Researcher: The target is TusB, a sulfurtransferase complex subunit from Bowmanella denitrificans: MILHLLRSSPFTTLDIGQSLALMDQDDGLLLMQDAVYAIQGQGQSWFEQLQQRQGIYILKEDMQARGLSHCPGFIEQVDYSKFVTLTLTFDQVVTW

The starting minibinder is: SRRRRQRYQRFFFRAALRAIEAGNPLAPLLADIAVGIPEPDEEMIEDMSEIADEIERNGTLSPASEEKLRELHRRYRRENQ

Co-folded model of the target and the binder:
Amino acid sequence: MILHLLRSSPFTTLDIGQSLALMDQDDGLLLMQDAVYAIQGQGQSWFEQLQQRQGIYILKEDMQARGLSHCPGFIEQVDYSKFVTLTLTFDQVVTW
Amino acid sequence: SRRRRQRYQRFFFRAALRAIEAGNPLAPLLADIAVGIPEPDEEMIEDMSEIADEIERNGTLSPASEEKLRELHRRYRRENQ
């Protein structure tokens, strides 16, 4: 079980599509920094792929810093403390 | 190596959790470094490991260790710009 940490916007990089291609069924994906903009991606092929998975997380602090308040229900919002706990729940962490 | 970096990354996240539980205001600095650990800097890894050990034992850092962590974080930020 791997937790994939995305930091860059899915509108400016290919990281989200590349990470999704490498993810196993039991892997997780955490959106942090500019990757939190993924919540505005309805209509994108990678957004549809996210909707088909469990274990999609978003860092609440990074949403708040960017003025983002509405998160799709399939994405679990986590605060900083829960984020650190998540990194220890998975066997490995991969940072993009 | 990738496996060695991943072991240190996990160790630093564990220390960050311990620091959060203790209410230490420097926990974000630990986690920030852990997210983007640069592979080639063996001295930074050794210094961070000593800090992580101190947190795991005590939940807190001495003033000297706090200054060292701030210095390491400044160096990390320069290298990851």

Modeller: Every structure and outcome here is a computed prediction, not a measurement.

Researcher: The first variant changes the binder's aspartate 32 to glutamate, glutamate 46 to arginine and threonine 60 to serine. Only Asp32 reaches the target, grazing Tyr80. What is the expected outcome?

Modeller: Probably diminished binding in the prediction, so the start remains the working design. Glu32 also grazes Tyr80, and the contacts don't explain the loss.

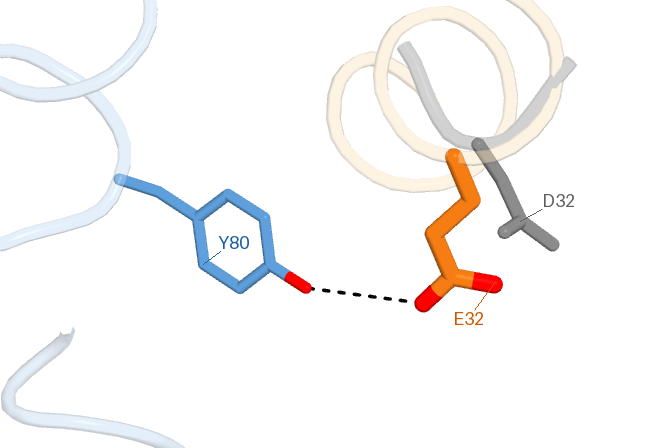
Aspartate 32 to glutamate near Tyr80, with old side chains gray, new ones orange and target residues blue. Here and below, any dashes link polar atoms that lie close in one sampled model; only those that persist from model to model count as bonds in the text.

Researcher: How do glutamate 21 to glutamine and isoleucine 33 to leucine change modelled binding? Neither position steadily touches the target.

Modeller: They erode predicted binding. Both stay off the interface, but binder Gln9 loses target Val93 and binder Phe13 loses target Phe83, suggesting an indirect shift.

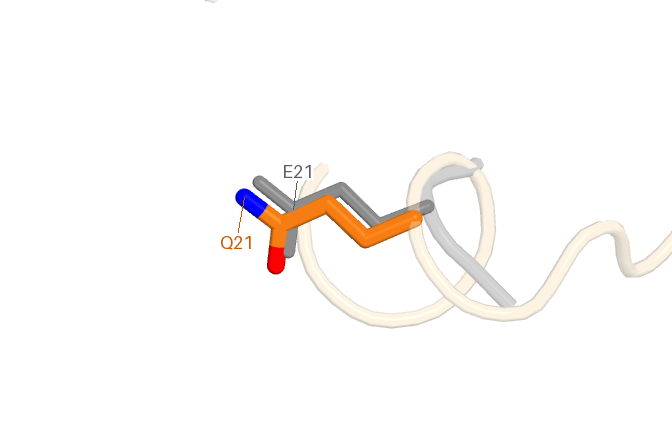
Glutamate 21 to glutamine, with no target residue close enough to draw.

Researcher: Classify leucine 17 to asparagine with isoleucine 20 to phenylalanine. In the first helix, Leu17 contacts target Leu88, and Ile20 meets target Ser81 and Val84.

Modeller: Predicted binding increases, making this the working design. Asn17 adds target Val84 and a hydrogen bond to Thr85, while Phe20 adds Tyr80. Either gain might outweigh binder Phe13 losing Leu88.

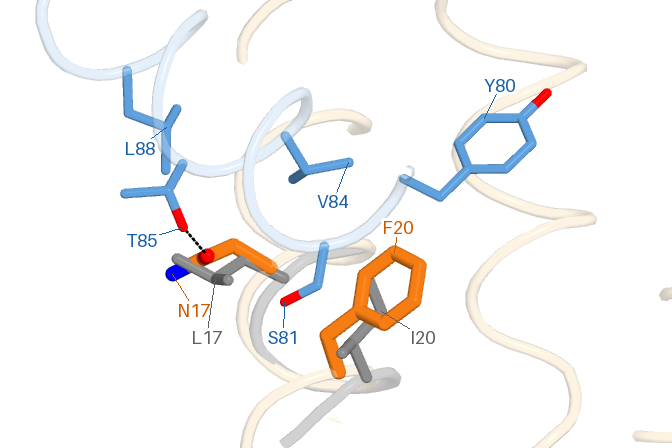
Isoleucine 20 to phenylalanine and leucine 17 to asparagine, beside target Tyr80, Val84 and Thr85.

Researcher: Is it predicted to bind better or worse after phenylalanine 12 to isoleucine, asparagine 17 to leucine and aspartate 32 to glutamate? Phe12 lacks steady contact, Asn17 meets target Val84, Thr85 and Leu88, and Asp32 now hydrogen-bonds to target Tyr80.

Modeller: Worse, the prediction says. Leu17 keeps only Leu88, Glu32 merely brushes Tyr80, and binder Gln9 loses its bond to target Thr95. The missing hydrogen bonds may contribute.

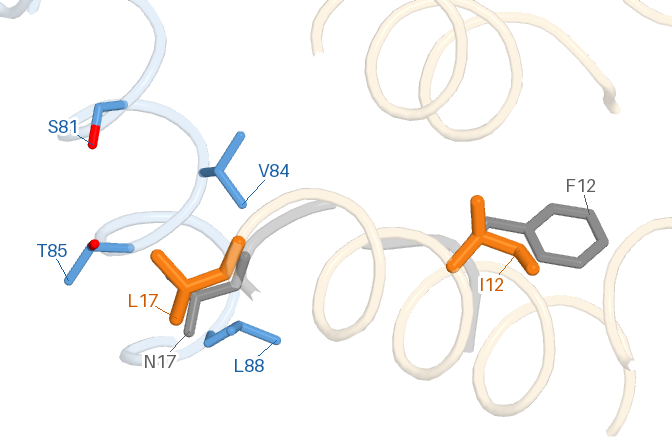
Asparagine 17 to leucine and phenylalanine 12 to isoleucine, with target Val84, Thr85 and Leu88.

Researcher: Would tyrosine 8 to leucine, alanine 31 to isoleucine and serine 49 to threonine disrupt predicted binding? Only Ala31, in the second helix, makes contact, with target Tyr80.

Modeller: Yes, modelled binding weakens. Ile31 adds target Phe83 and Val84, but binder Gln9 and Asn17 lose their hydrogen bonds to target Thr95 and Thr85. The responsible mutation is unclear.

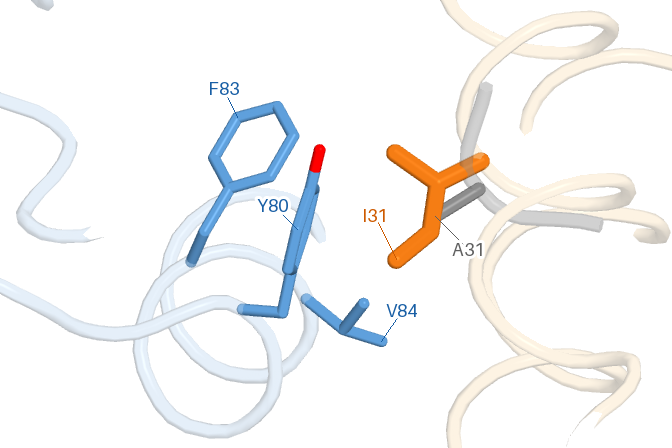
Alanine 31 to isoleucine, beside target Tyr80, Phe83 and Val84.

Researcher: Is computed binding impaired by aspartate 32 to glutamate, isoleucine 45 to leucine and glutamate 56 to leucine? Asp32 bonds to target Tyr80; the others sit off the interface in the third helix.

Modeller: No, predicted binding is enhanced, and all three join the working design. Glu32 gives up that bond and neither leucine makes steady contact, so the gain is unexplained.

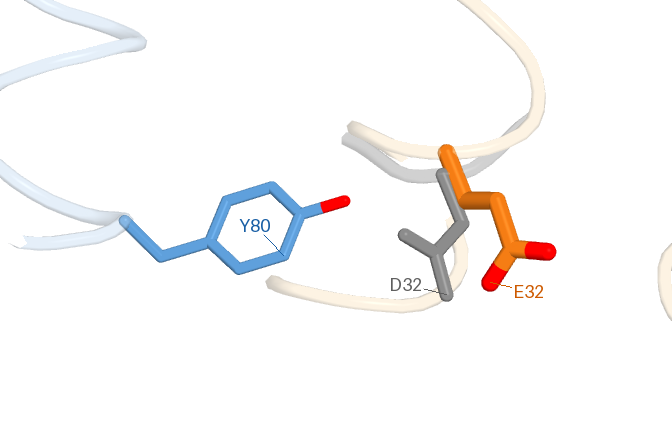
Aspartate 32 to glutamate, beside target Tyr80.

Researcher: What is expected from phenylalanine 12 to isoleucine, phenylalanine 20 to isoleucine and isoleucine 37 to valine? Only Phe20 makes contact, covering target Tyr80, Ser81 and Val84.

Modeller: Much diminished binding is expected. Ile20 misses Tyr80, and binder Gln9, Asn17 and Val35 each lose interactions, so the damage appears widespread.

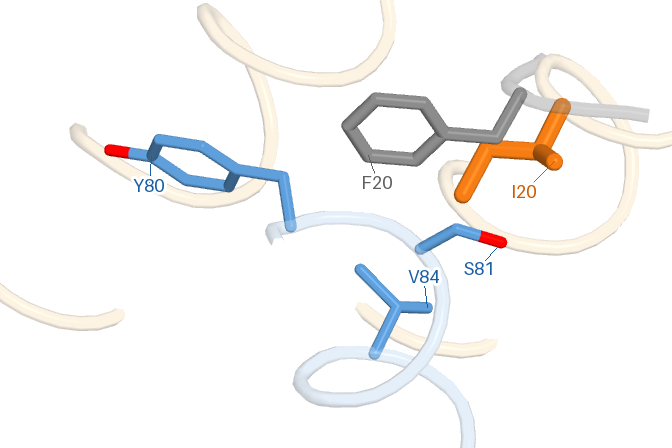
Phenylalanine 20 to isoleucine, against target Tyr80, Ser81 and Val84.

Researcher: How does phenylalanine 20 to isoleucine change modelled binding alongside glutamate 32 to aspartate and leucine 45 to isoleucine? Phe20 covers that same patch, Glu32 skims target Tyr80, and Leu45 has no steady partner.

Modeller: The combination erodes predicted binding. Ile20 again falls short of Tyr80, and binder Phe13 loses target Val93. The ring's longer reach may help.

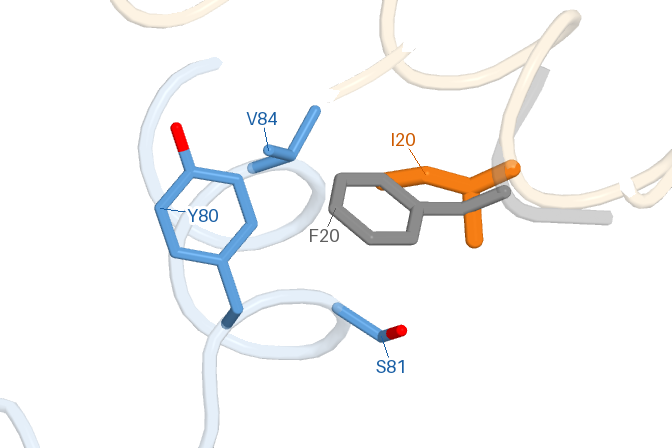
Phenylalanine 20 to isoleucine, near target Tyr80, Ser81 and Val84.

Researcher: Classify glutamine 6 to asparagine with valine 35 to tryptophan. Gln6 brushes target Gln92. Val35 nestles against target Leu5, Met32 and Phe83, its backbone bonding to Thr95.

Modeller: Predicted binding decreases sharply, and no reliable binding arrangement emerges. Tryptophan may be too bulky for valine's niche.

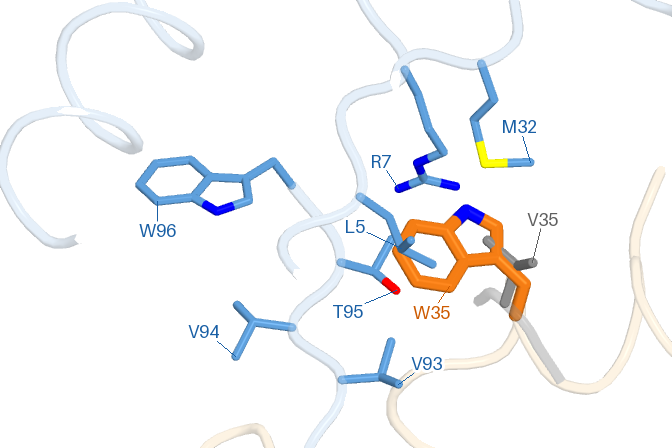
Valine 35 to tryptophan, overlaid on the earlier pose near target Leu5, Met32 and Thr95.

Researcher: Better or worse after arginine 10 to tryptophan, arginine 14 to methionine and alanine 31 to phenylalanine? Arg10 hydrogen-bonds to the target backbone at Leu88 and Phe90, Arg14 contacts Leu88, and Ala31 contacts Tyr80.

Modeller: Far worse in the prediction, with the binder's placement uncertain. Arginine suits the exposed carbonyls at a helix's end, which tryptophan would struggle to satisfy, though any of these mutations could contribute.

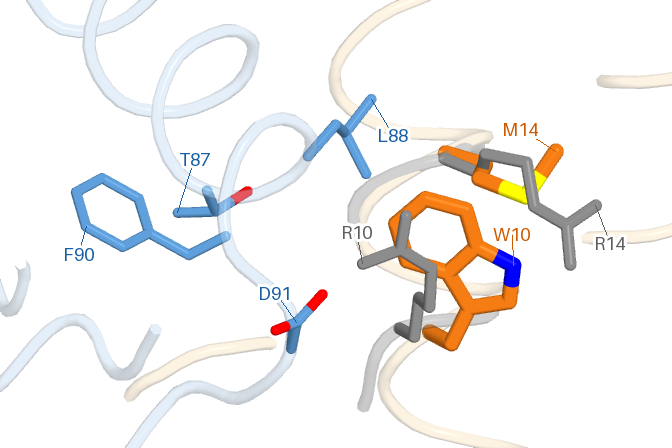
Arginine 10 to tryptophan and arginine 14 to methionine, overlaid on the earlier pose near target Leu88 and Phe90.

Researcher: Would glutamine 9 to leucine, phenylalanine 13 to tyrosine and glutamate 32 to leucine disrupt modelled binding? Gln9 touches target Val93, Phe13 lies against Phe83, Thr87 and Val93, and Glu32 grazes Tyr80.

Modeller: Yes, predicted binding is severely disrupted, leaving no dependable pose. One possibility is that tyrosine's hydroxyl fits poorly in this largely nonpolar site.

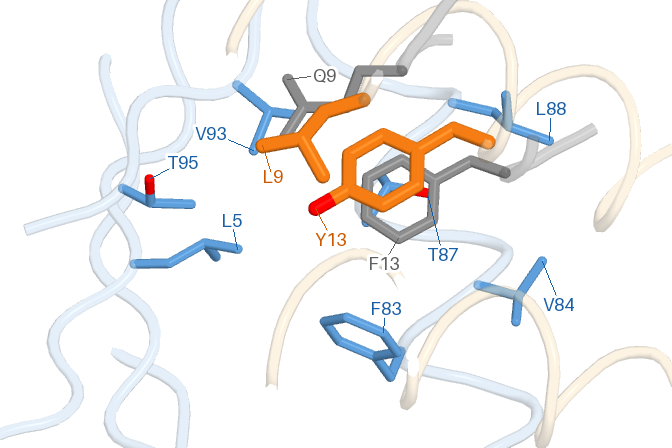
Phenylalanine 13 to tyrosine and glutamine 9 to leucine, with target Phe83, Thr87 and Val93.

Researcher: Is computed binding impaired by alanine 31 to isoleucine, proline 40 to leucine and lysine 68 to arginine? Only Ala31 touches the target, at Tyr80.

Modeller: Not at all; predicted binding is greatly enhanced, and this becomes the working design. Ile31 spans target Tyr80, Phe83 and Val84. Binder Gln6 gains a bond to the target backbone at Val93, and Arg10 at Thr87, although Gln9 and Phe13 lose Val93 and Asn17 loses Thr85. Fuller hydrophobic packing may help, but Ile31 also appears in an earlier losing variant, so context matters.

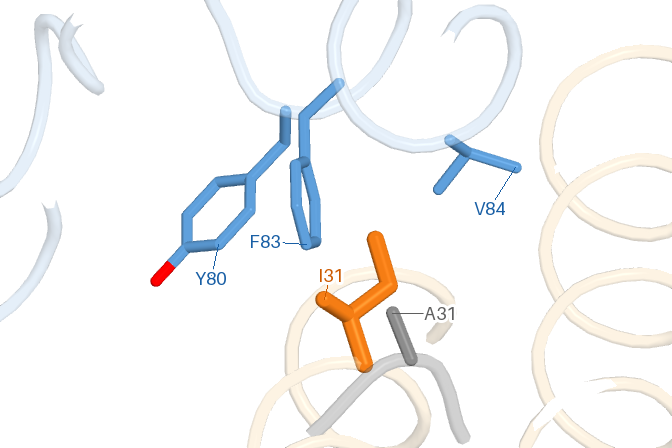
Alanine 31 to isoleucine, against target Tyr80, Phe83 and Val84.

Researcher: What is expected from phenylalanine 20 to valine, proline 28 to leucine and glutamate 39 to serine? Phe20 covers target Tyr80, Ser81 and Val84, Pro28 meets Tyr80, and Glu39 now forms a salt bridge with target Arg7.

Modeller: Probably diminished binding, as modelled. Leu28 keeps Tyr80, but Val20 retains only Ser81, and Arg7 loses both the salt bridge and a bond to binder Val35's backbone. Lost packing and charge pairing could both matter.

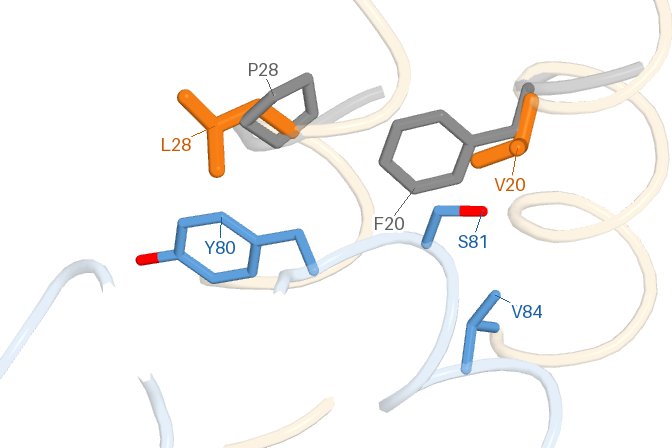
Phenylalanine 20 to valine and proline 28 to leucine, near target Tyr80, Ser81 and Val84.

Researcher: How do arginine 10 to methionine and alanine 16 to valine change modelled binding? Arg10 bonds to the target backbone at Thr87, Leu88 and Phe90, and Ala16 skims Val84.

Modeller: They erode predicted binding badly. Val16 rests on Val84, while Met10 moves to target Gln92 and Val93. Methionine cannot donate arginine's hydrogen bonds, a likely cause.

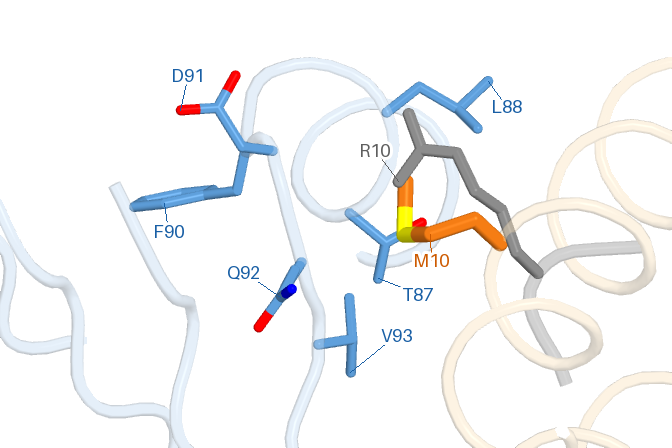
Arginine 10 to methionine, with target Thr87, Leu88, Phe90, Gln92 and Val93.

Researcher: Classify phenylalanine 13 to leucine, phenylalanine 20 to isoleucine and isoleucine 31 to alanine. Phe13 contacts target Phe83 and Thr87, while the other two share Tyr80 and Val84.

Modeller: Decreased, by prediction. Leu13 loses Phe83, Ile20 loses Tyr80, and Ala31 keeps only Tyr80. The smaller side chains presumably cover this surface less well.

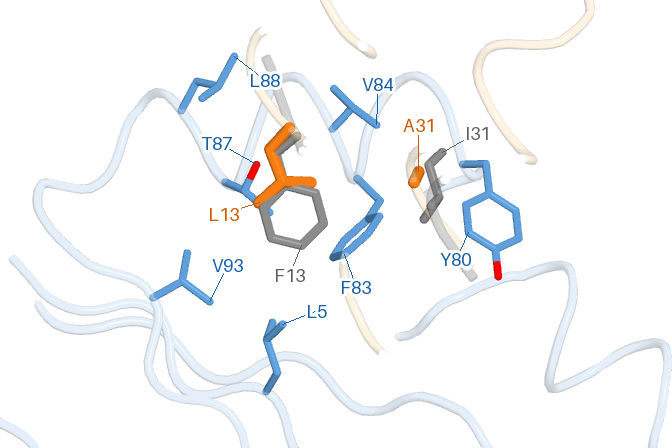
Phenylalanine 13 to leucine and isoleucine 31 to alanine, near target Tyr80, Phe83 and Thr87.

Researcher: Better or worse after phenylalanine 13 to leucine, asparagine 17 to phenylalanine and valine 35 to glutamate? Phe13 meets target Phe83 and Thr87, Asn17 meets Val84 and Leu88, and Val35 meets Arg7, Met32 and Phe83.

Modeller: Much worse, as modelled, with no convincing placement. Burying a charge against Met32 and Phe83 could be costly, though that mutation isn't isolated.

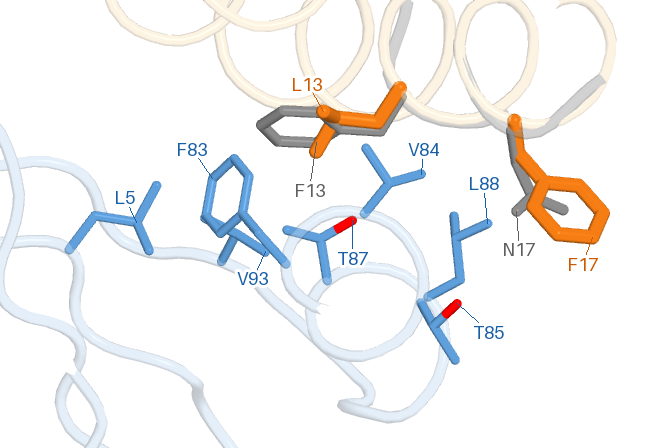
Asparagine 17 to phenylalanine and phenylalanine 13 to leucine, overlaid on the earlier pose near target Phe83, Val84 and Leu88.

Researcher: Would glutamine 9 to phenylalanine with phenylalanine 13 to leucine disrupt modelled binding? Gln9 hydrogen-bonds to target Thr95, and Phe13 rests on Phe83 and Thr87.

Modeller: Yes, predicted binding drops steeply. Leu13 keeps both partners, and Phe9 trades the bond for target Leu5, Thr87 and Val93. Binder Arg10 and Asn17 lose interactions with target Leu88, so the new ring may displace the helix.

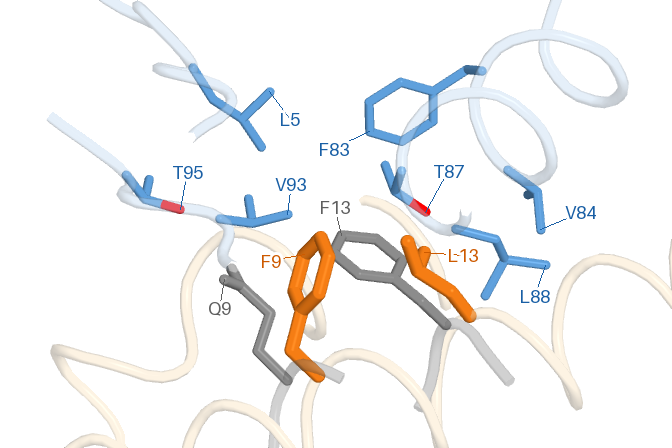
Phenylalanine 13 to leucine and glutamine 9 to phenylalanine, with target Leu5, Thr87, Val93 and Thr95.

Researcher: Is computed binding impaired by asparagine 17 to leucine, phenylalanine 20 to isoleucine and isoleucine 31 to alanine? All three touch target Val84, among other residues.

Modeller: No, predicted binding is roughly preserved, and the working design stays. Leu17 and Ala31 lose Val84 and Ile20 loses Tyr80, while binder Phe13 regains target Leu88. Evidently none of the replaced side chains is indispensable. The earlier variant pairing Ile20 and Ala31 with Leu13 fares worse, hinting that Phe13 matters more.

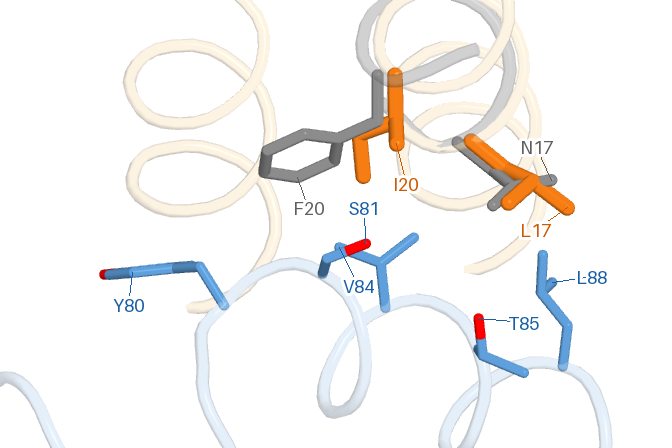
Phenylalanine 20 to isoleucine and asparagine 17 to leucine, beside target Tyr80, Val84 and Leu88.

Researcher: What is expected from arginine 10 to methionine, phenylalanine 13 to glutamine and glutamate 39 to aspartate? Arg10 grips the target backbone around Leu88, Phe13 contacts Phe83 and Thr87, and Glu39 pairs with Arg7.

Modeller: Greatly diminished binding is predicted, with no trustworthy pose. Losing arginine's hydrogen bonds and the aromatic packing together is a plausible reason.

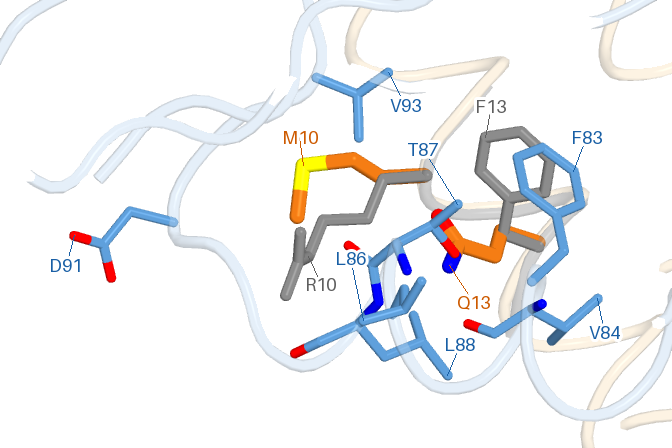
Phenylalanine 13 to glutamine and arginine 10 to methionine, overlaid on the earlier pose near target Phe83, Thr87 and Leu88.

Researcher: Which design is best overall?

Modeller: The one carrying Asn17, Phe20, Ile31, Glu32, Leu40, Leu45, Leu56 and Arg68. Its interface is confidently modelled, and its predicted binding far exceeds the start's: SRRRRQRYQRFFFRAANRAFEAGNPLAPLLIEIAVGIPELDEEMLEDMSEIADEILRNGTLSPASEERLRELHRRYRRENQ

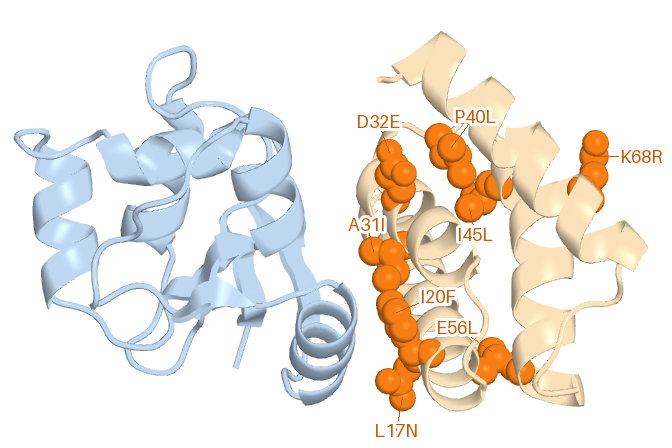
The final complex, target pale blue and binder pale orange, with side chains that differ from the start as orange spheres.

Researcher: What does this target want from a binder?

Modeller: The predictions favor nonpolar cover over the target helix from Tyr80 to Leu88, edged with polar contacts. In the binder, they most consistently favor arginine at 10 for the backbone at that helix's end, phenylalanine at 13 against target Phe83 and Thr87, and a compact hydrophobic valine at 35 beside Met32 and Phe83. Binder Gln6 and Gln9 hydrogen-bond to target Val93 and Thr95, and Glu39 pairs with target Arg7.

Binder Asn17, Phe20 and Ile31 suit the patch around target Val84, but they can revert together with little predicted change. The predictions disfavor nonpolar replacements at 9 or 10, smaller or more polar residues at 13, and bulk or charge at 35. Because every variant combines mutations, each of these preferences remains an inference.